# Designing a minibinder for a GyrI-like domain

A tyrosine on one of the target's helices marks this binding site, where nonpolar side chains mingle with glutamates, lysines and an arginine. The target is a GyrI-like domain-containing protein from Bacteroidota, and the starting binder has 64 residues and three helices. All structures and binding effects here are computed, not measured, and may be mistaken.

Target sequence: METATKQVVREITWPEKTFIIRRTTMPFDKLSDFFKESYGAIYGALAGKGIHPAEMPCAFYYSINEIKKETELAAAVPVKADTPEIPGFEKVTFPPSKLITTTHIGSYENMGMSYAAMERYMAESKLHKGLMIEEYFSDPEIEKDASKWKTNIYFMVQ

Starting binder sequence: RRPRSEEDERLIRRFIERYLRFRRENPDVPEDNAPSFLHLFRAFMDKNPDIEADDVFEVFEEEQ

In silico complex, binder last:
């Protein structure tokens, strides 16, 4: 059987979006701990102020260095634009933005192909990549079957 | 730090071969825009929590 699942890449527009983030540079082998600790801290601080997240949690990837095995990234939680500054975290607001996106189903081990589809779409469409974003619809602590995980991948584009 | 077992070695080399195959099959895709090592590495470590990350990086450097 030669059935291959084609990645569908779409162009979309986001409205103005605001996030509470923790931004850092981390070695690859520290990322899982960083995300767990950072989302816990952000959600805890928001809950302490009675603030509910607007949508699913995200990660921002500013740079990925596969030689040094390091990445500059942020754990990011979307919030309403009128959310107050939260001590210990950064508040970031993006203007309405153009993006490309694809949905990845399953374990991270096959994400290279989803990203390759995004890159090929961008090159064919003569778009220029900005911020790389992952949006997580599954909590690995709750959904143990990695084949069921859902992640949206976004590139902000110009 | 624990000495790397023969089983650890086999698992690590299988992971590296999977990454290298991705690179061979997708030569047109920049590493910075398709971070396949990062995501494969995270999936590998999730499945093999007792393997040391430094052993993975050491074997990878030997293969380059």
């Amino acid at each position: 059987m030669e059935t291959a699942t084609k990645q569908v890449v779409r162009e979309i527009t986001w409205p103005e979006k605001t996030f509470i983030i923790r931004r850092t540079t981390m070695p690859f082998d520290k990322l899982s701990d960083f995300f767990k600790e950072s989302y816990g801290a952000i959600y805890g601080a928001l809950a302490g102020k009675g603030i509910h997240p607007a949508e699913m949690p995200c990660a921002f990837y500013y740079s990925i260095n596969e030689i040094k095995k390091e990445t500059e990234l942020a754990a990011a939680v979307p919030v309403k634009a009128d959310t107050p500054e939260i001590p210990g975290f950064e508040k970031v607001t993006f203007p309405p933005s153009k993006l490309i996106t694809t949905t990845h189903i399953g374990s991270y081990e096959n994400m290279g192909m989803s990203y390759a589809a995004m890159e090929r779409y961008m090159a064919e469409s003569k778009l220029h990549k900005g911020l790389m974003i992952e949006e997580y619809f599954s909590d690995p602590e709750i959904e143990k079957d990695a084949s069921k995980w859902k992640t949206n991948i976004y590139f902000m584009v110009q | 730090r624990r000495p790397r077992s023969e089983e650890d070695e086999r698992l690590i080399r299988r992971f590296i071969e999977r990454y290298l195959r991705f690179r061979r099959e997708n030569p047109d895709v920049p590493e910075d825009n398709a971070p396949s090592f990062l995501h494969l590495f995270r999936a590998f470590m999730d499945k093999n929590p007792d393997i040391e990350a430094d052993d993975v990086f050491e074997v990878f450097e030997e293969e380059q």

Each trial changes the incumbent, the best binder so far, and is judged against it.

## Target Glu109 and the binder's loop

Problem: How does R18K/K47M/F57E alter the interaction with the target?

Solution: The predicted interaction is greatly diminished. Binder Arg18 lies against target Glu109, forms a salt bridge with it and hydrogen-bonds to target Asn110. Lysine, lacking arginine's broad guanidinium group, keeps only the bridge. Binder Met47 cannot replace Lys47's salt bridge to the same glutamate, and binder Glu57 loses most of Phe57's contact with target Lys69. These losses probably outweigh the contacts gained elsewhere.

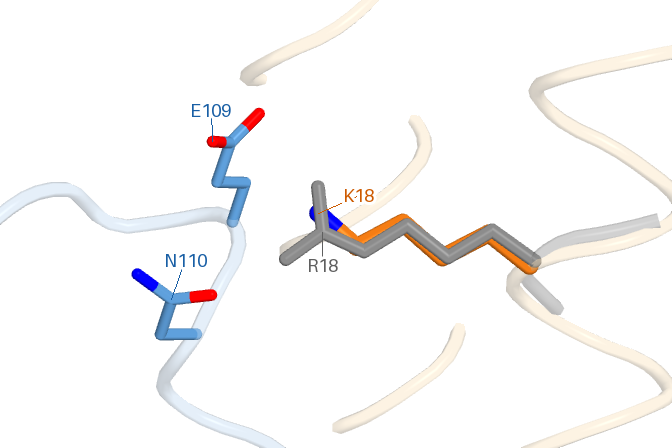
R18K beside target Glu109 and Asn110, with the old side chain gray, the new one orange and target residues blue. Dashes in these pictures mark polar contacts in a single prediction; the text counts only contacts that most of the models share.

Problem: Before I order V29L/P30R/R42Q, does it hurt binding?

Solution: Yes, predicted binding suffers. Binder Leu29 keeps target Ala116 and trades Glu119 for Tyr115, while binder Arg30 gives up proline's contact with target Glu119. Binder Arg42 rests on target Leu31, Phe35 and Tyr108, whereas the shorter glutamine only grazes target Ser32. That lost packing may matter, though no change is tested alone.

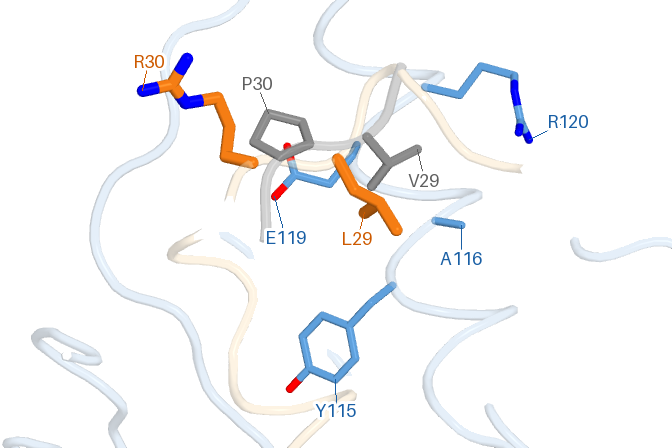
V29L/P30R with target Tyr115, Ala116, Glu119 and Arg120.

Problem: Is L40M beneficial, detrimental or neutral?

Solution: About neutral, by prediction. Binder Leu40 sits against target Glu109, and methionine only brushes it, which suggests that this particular contact contributes little. Leucine stays.

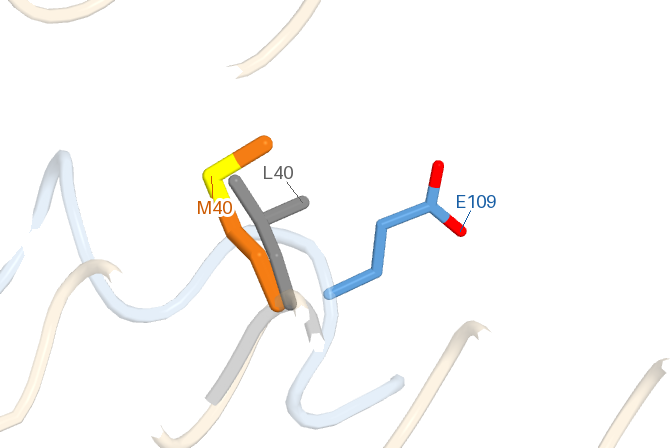
L40M beside target Glu109.

Problem: What does Y19K/P30K/A43Q do to the interaction?

Solution: The modelled interaction is much weaker. In the incumbent, binder Tyr19 skims target Glu66, binder Pro30 meets target Glu119, and binder Ala43 lies against target Glu109. The variant cannot be placed reliably on the target, so its contacts offer no explanation. The starting design remains the incumbent.

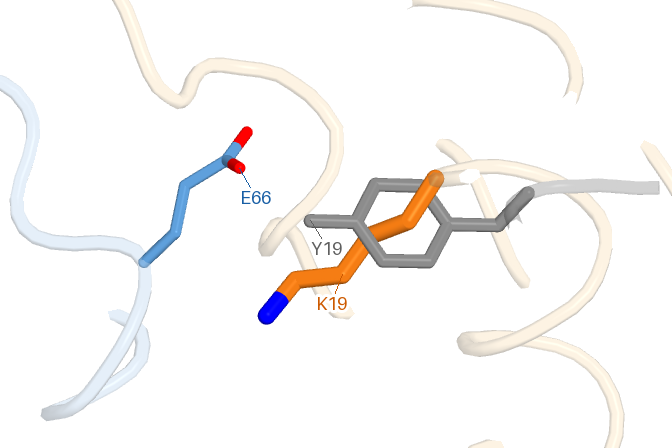
Y19K near target Glu66, with the variant laid onto the earlier design's pose.

## Target Tyr115 and its surroundings

Problem: Would ordering P35M/S36A/F57Y cost me any binding?

Solution: No, it is predicted to help, and all three changes enter the incumbent. Binder Pro35 touches target Ile64 and Tyr115; methionine keeps both and extends to target Tyr61 and Met132. A long, flexible, nonpolar side chain plausibly suits this hydrophobic patch. Binder Ala36 grazes target Gly112 as serine does, and binder Tyr57 preserves the aromatic contact with target Lys69. Other contacts shift too, so this trial alone cannot assign credit.

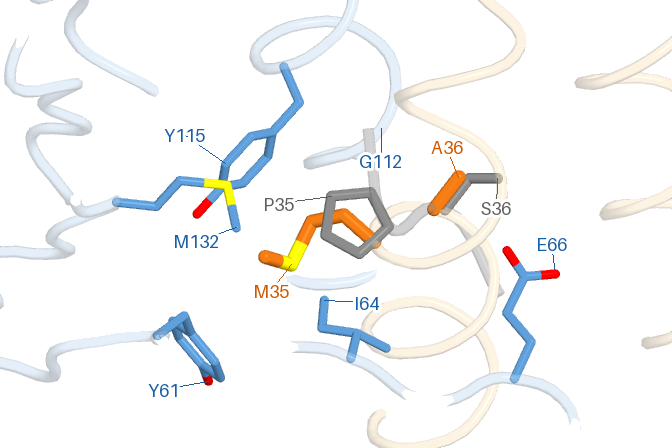
P35M/S36A with target Tyr61, Ile64, Gly112, Tyr115 and Met132.

Problem: Which label fits F22Y/V29Y/A36T: beneficial, detrimental or neutral?

Solution: Strongly detrimental, as computed. Binder Tyr22 gains a hydrogen bond to the backbone of target Gly112 but loses phenylalanine's contact with target Met113. Binder Val29 touches target Ala116, Glu119 and Arg120, of which tyrosine keeps only Glu119. Binder Thr36 settles against target Gly112. Binder Asn26 and Asp28 also lose their polar links to target Arg120, perhaps because the added bulk displaces their loop.

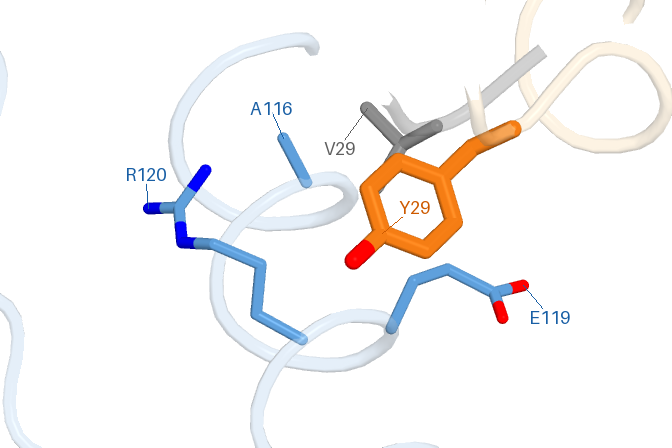
V29Y with target Ala116, Glu119 and Arg120.

Problem: How does the interaction respond to D28Y/M35Y/R42M?

Solution: It is predicted to weaken sharply. Binder Tyr28 exchanges aspartate's salt bridge to target Arg120 for packing against that arginine and target Ala116. Binder Tyr35 reaches the same partners as methionine. Binder Met42 keeps target Leu31 and Phe35 but loses Tyr108. Binder Asn26 again loses its hydrogen bond, so the broken polar links to target Arg120 are one possible cause.

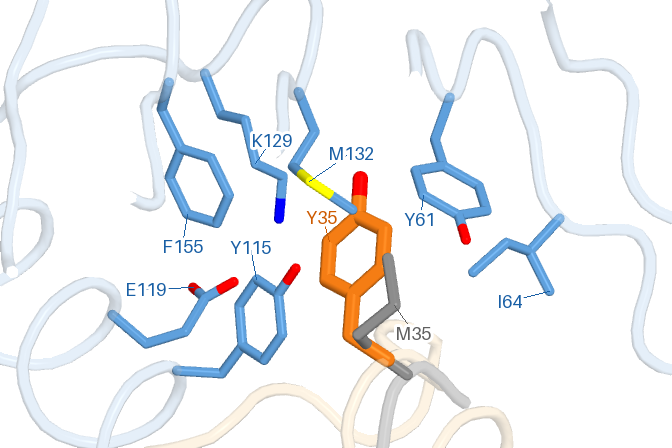
M35Y among target Tyr61, Ile64, Tyr115 and Met132.

Problem: Before F22T goes on the order sheet, does it harm binding?

Solution: Yes, expected binding suffers badly. The ring of binder Phe22 covers target Gly112 and Met113, while threonine makes no lasting contact. Glycine has no side chain and leaves backbone exposed for a flat ring to lie on; threonine is probably too short to reach it.

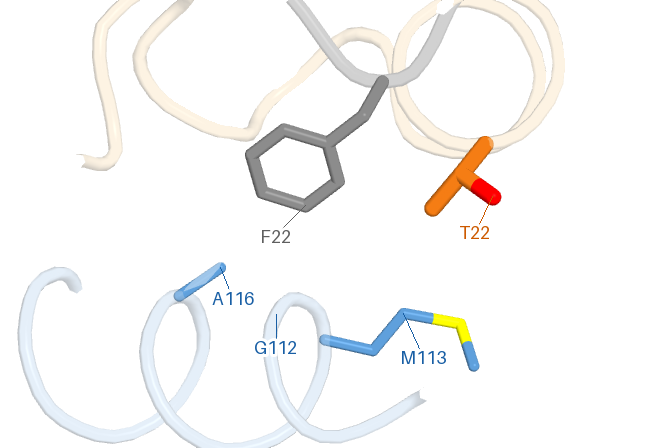
F22T with target Gly112, Met113 and Ala116.

Problem: Does M35S count as beneficial, detrimental or neutral?

Solution: Detrimental, in the prediction. Binder Ser35 keeps target Tyr115 but loses methionine's reach to target Tyr61, Ile64 and Met132. Made alone, this change supports the idea that filling the hydrophobic patch matters.

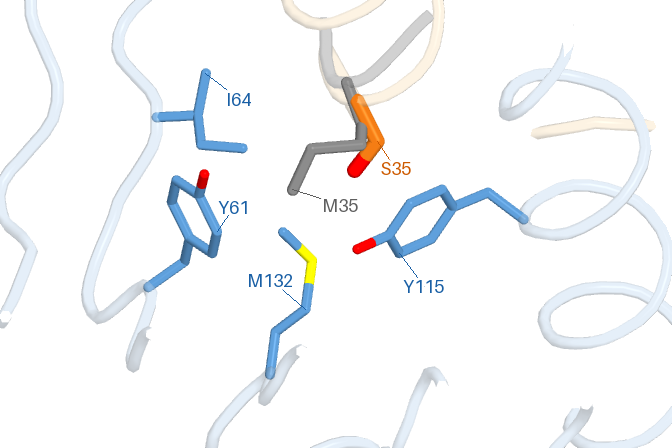
M35S with target Tyr61, Ile64, Tyr115 and Met132.

## The target's loops

Problem: How does A43V affect the interaction?

Solution: It leaves the predicted interaction about the same, and alanine stays. Binder Val43 adds target Tyr108 to alanine's contact with target Glu109, but binder Val29 loses touch with target Glu119 and Arg120. The gain and losses may cancel.

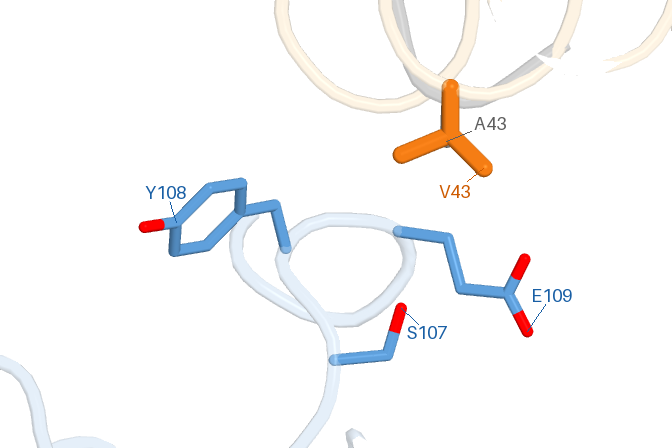
A43V with target Ser107, Tyr108 and Glu109.

Problem: If I order A34S/K47E/Y57R, does binding suffer?

Solution: Yes, modelled binding declines. Binder Ser34 hydrogen-bonds to target Glu66 but loses alanine's contact with target Ile64. Binder Arg57 swaps tyrosine's packing against target Lys69 for a salt bridge to target Asp29. At binder position 47, glutamate turns a salt bridge with target Glu109 into a meeting of like charges, which may help explain why the new polar bonds bring no net gain.

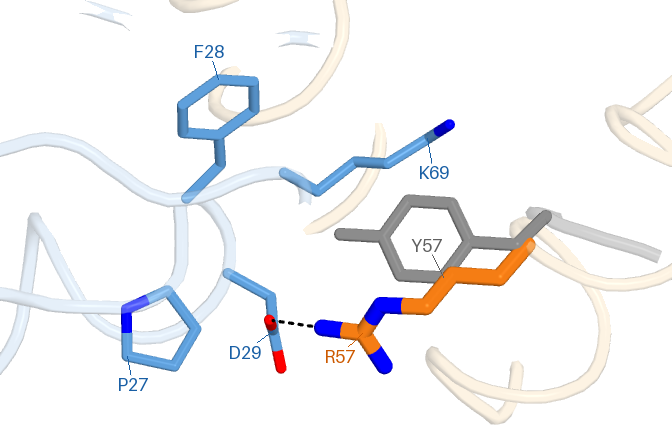
Y57R with target Pro27, Phe28, Asp29 and Lys69.

## The target's helices, from Glu119 to Ser32

Problem: Beneficial, detrimental or neutral: which describes D32Y/F41W/Y57E?

Solution: Highly detrimental, by prediction. Binder Tyr32 lies against target Tyr115 and Glu119 but lacks aspartate's hydrogen bond to the backbone of target Ala116. Binder Trp41 keeps phenylalanine's partners, target Phe28 and Asp29, and adds target Lys69, which binder Glu57 now scarcely reaches. The contacts do not readily explain so large a drop, though added bulk or the missing ring at binder position 57 could contribute.

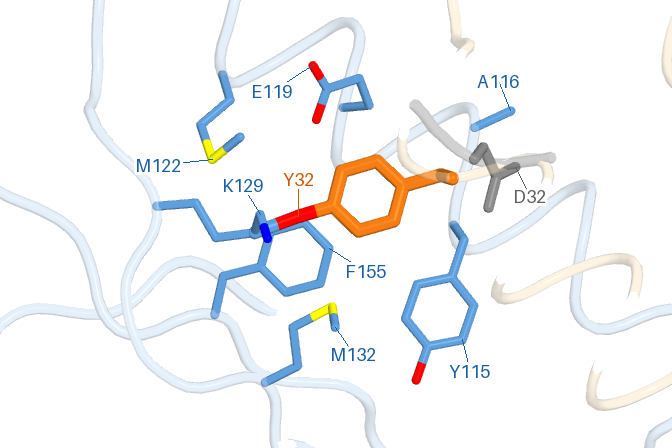
D32Y with target Tyr115, Ala116, Glu119 and Lys129.

Problem: How does D32A alter the interaction?

Solution: The predicted interaction is enhanced, and the change joins the incumbent. Binder Ala32 gives up aspartate's hydrogen bond, nestles against target Tyr115 and Ala116, and hydrogen-bonds through its own backbone to target Glu119. Binder Glu31, previously in a like-charge encounter with that glutamate, now makes a backbone hydrogen bond to it and a salt bridge to target Lys129. A small, uncharged side chain probably lets this end of the binder's second helix sit closer to the acidic target residue.

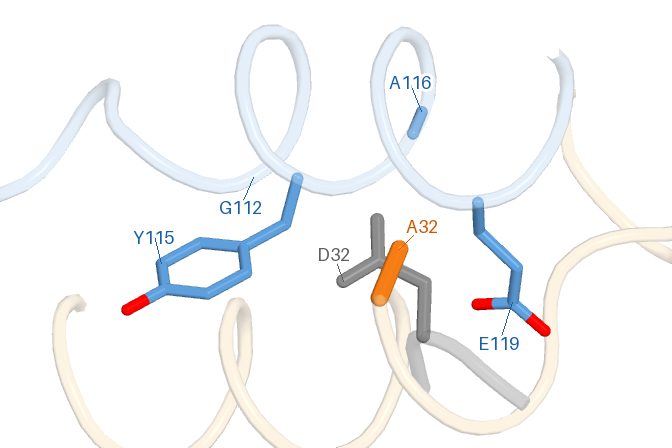
D32A with target Gly112, Tyr115, Ala116 and Glu119.

Problem: Before I add E6P/A32D/F60L to the order, does it hurt binding?

Solution: Yes, computed binding falls. Binder positions 6 and 60 make no persistent target contact before or after. The restored binder Asp32 loses alanine's contacts with target Tyr115, Ala116 and Glu119, and binder Glu31 loses its backbone bond to that glutamate. Given the previous trial, the reversal is the likeliest cause.

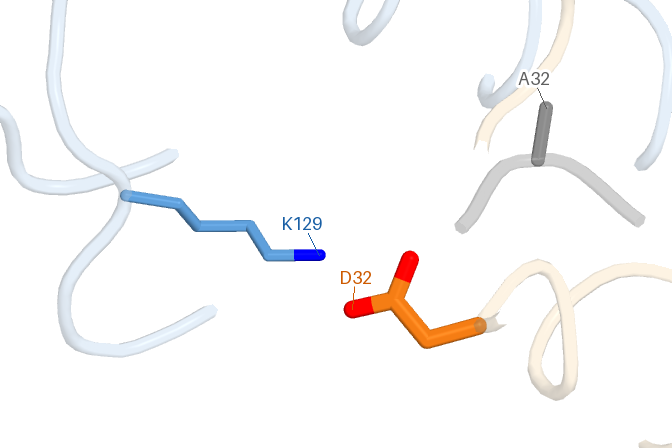
A32D near target Lys129, with the old binder laid onto the new pose.

Problem: Should N26Y/D28Y/L38K be labelled beneficial, detrimental or neutral?

Solution: Severely detrimental, as predicted. In the incumbent, binder Asn26 and Asp28 hold target Arg120 by a hydrogen bond and a salt bridge, while binder Leu38 sits among target Phe28, Leu31 and Thr71. The variant has no trustworthy bound arrangement, so its contacts are unknown. Replacing the arginine's partners and putting a charge in a largely nonpolar spot could both be costly.

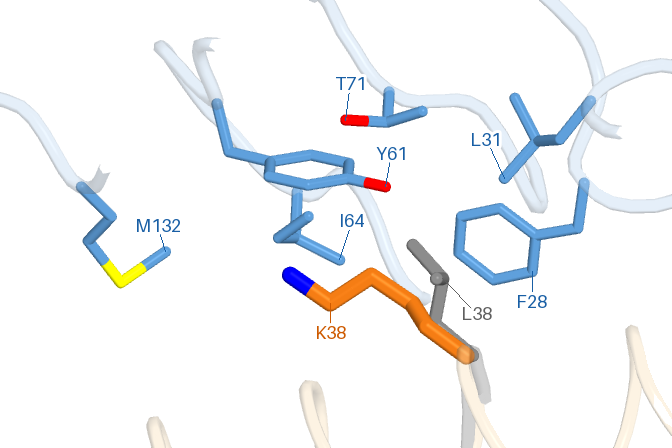
L38K near target Phe28, Leu31 and Thr71, with the variant laid onto the earlier design's pose.

Problem: What effect does D46N have on the interaction?

Solution: The modelled interaction is essentially unaltered, and aspartate stays. Binder Asp46 hydrogen-bonds to target Ser32, whereas asparagine only brushes it. The bond seems to add little, perhaps because water can replace it.

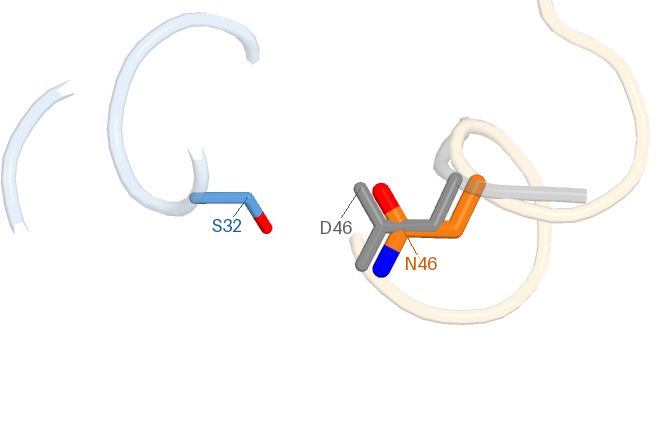
D46N beside target Ser32.

## The whole interface

The best design overall carries D32A/P35M/S36A/F57Y. It is predicted to bind far better than the starting design, and its interface is modelled with confidence.

Final binder sequence: RRPRSEEDERLIRRFIERYLRFRRENPDVPEANAMAFLHLFRAFMDKNPDIEADDVYEVFEEEQ

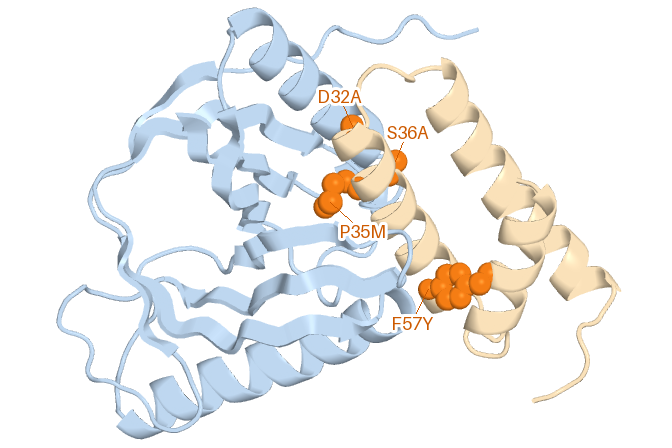
The final complex, with the target pale blue, the binder pale orange and the side chains of D32A/P35M/S36A/F57Y as orange spheres.

The predictions favor nonpolar side chains sized to their sites, and single changes give the clearest evidence at three binder positions. Position 22 prefers phenylalanine to threonine for covering target Gly112 and Met113. Position 35 prefers methionine to serine for spanning target Tyr61, Ile64, Tyr115 and Met132. Position 32 prefers small, neutral alanine to aspartate beside target Glu119.

Combined changes suggest, less firmly, keeping the binder's positive Arg18 and Lys47 by target Glu109, its polar Asn26 and acidic Asp28 by target Arg120, its nonpolar Leu38 against target Phe28 and Leu31, its long Arg42 against target Phe35, and an aromatic ring at its position 57 against target Lys69. Binder positions 40, 43 and 46 tolerate the conservative changes tried. The predictions argue against shortening the binder's hydrophobic anchors, crowding its loop with tyrosines and placing acidic side chains against the target's glutamates.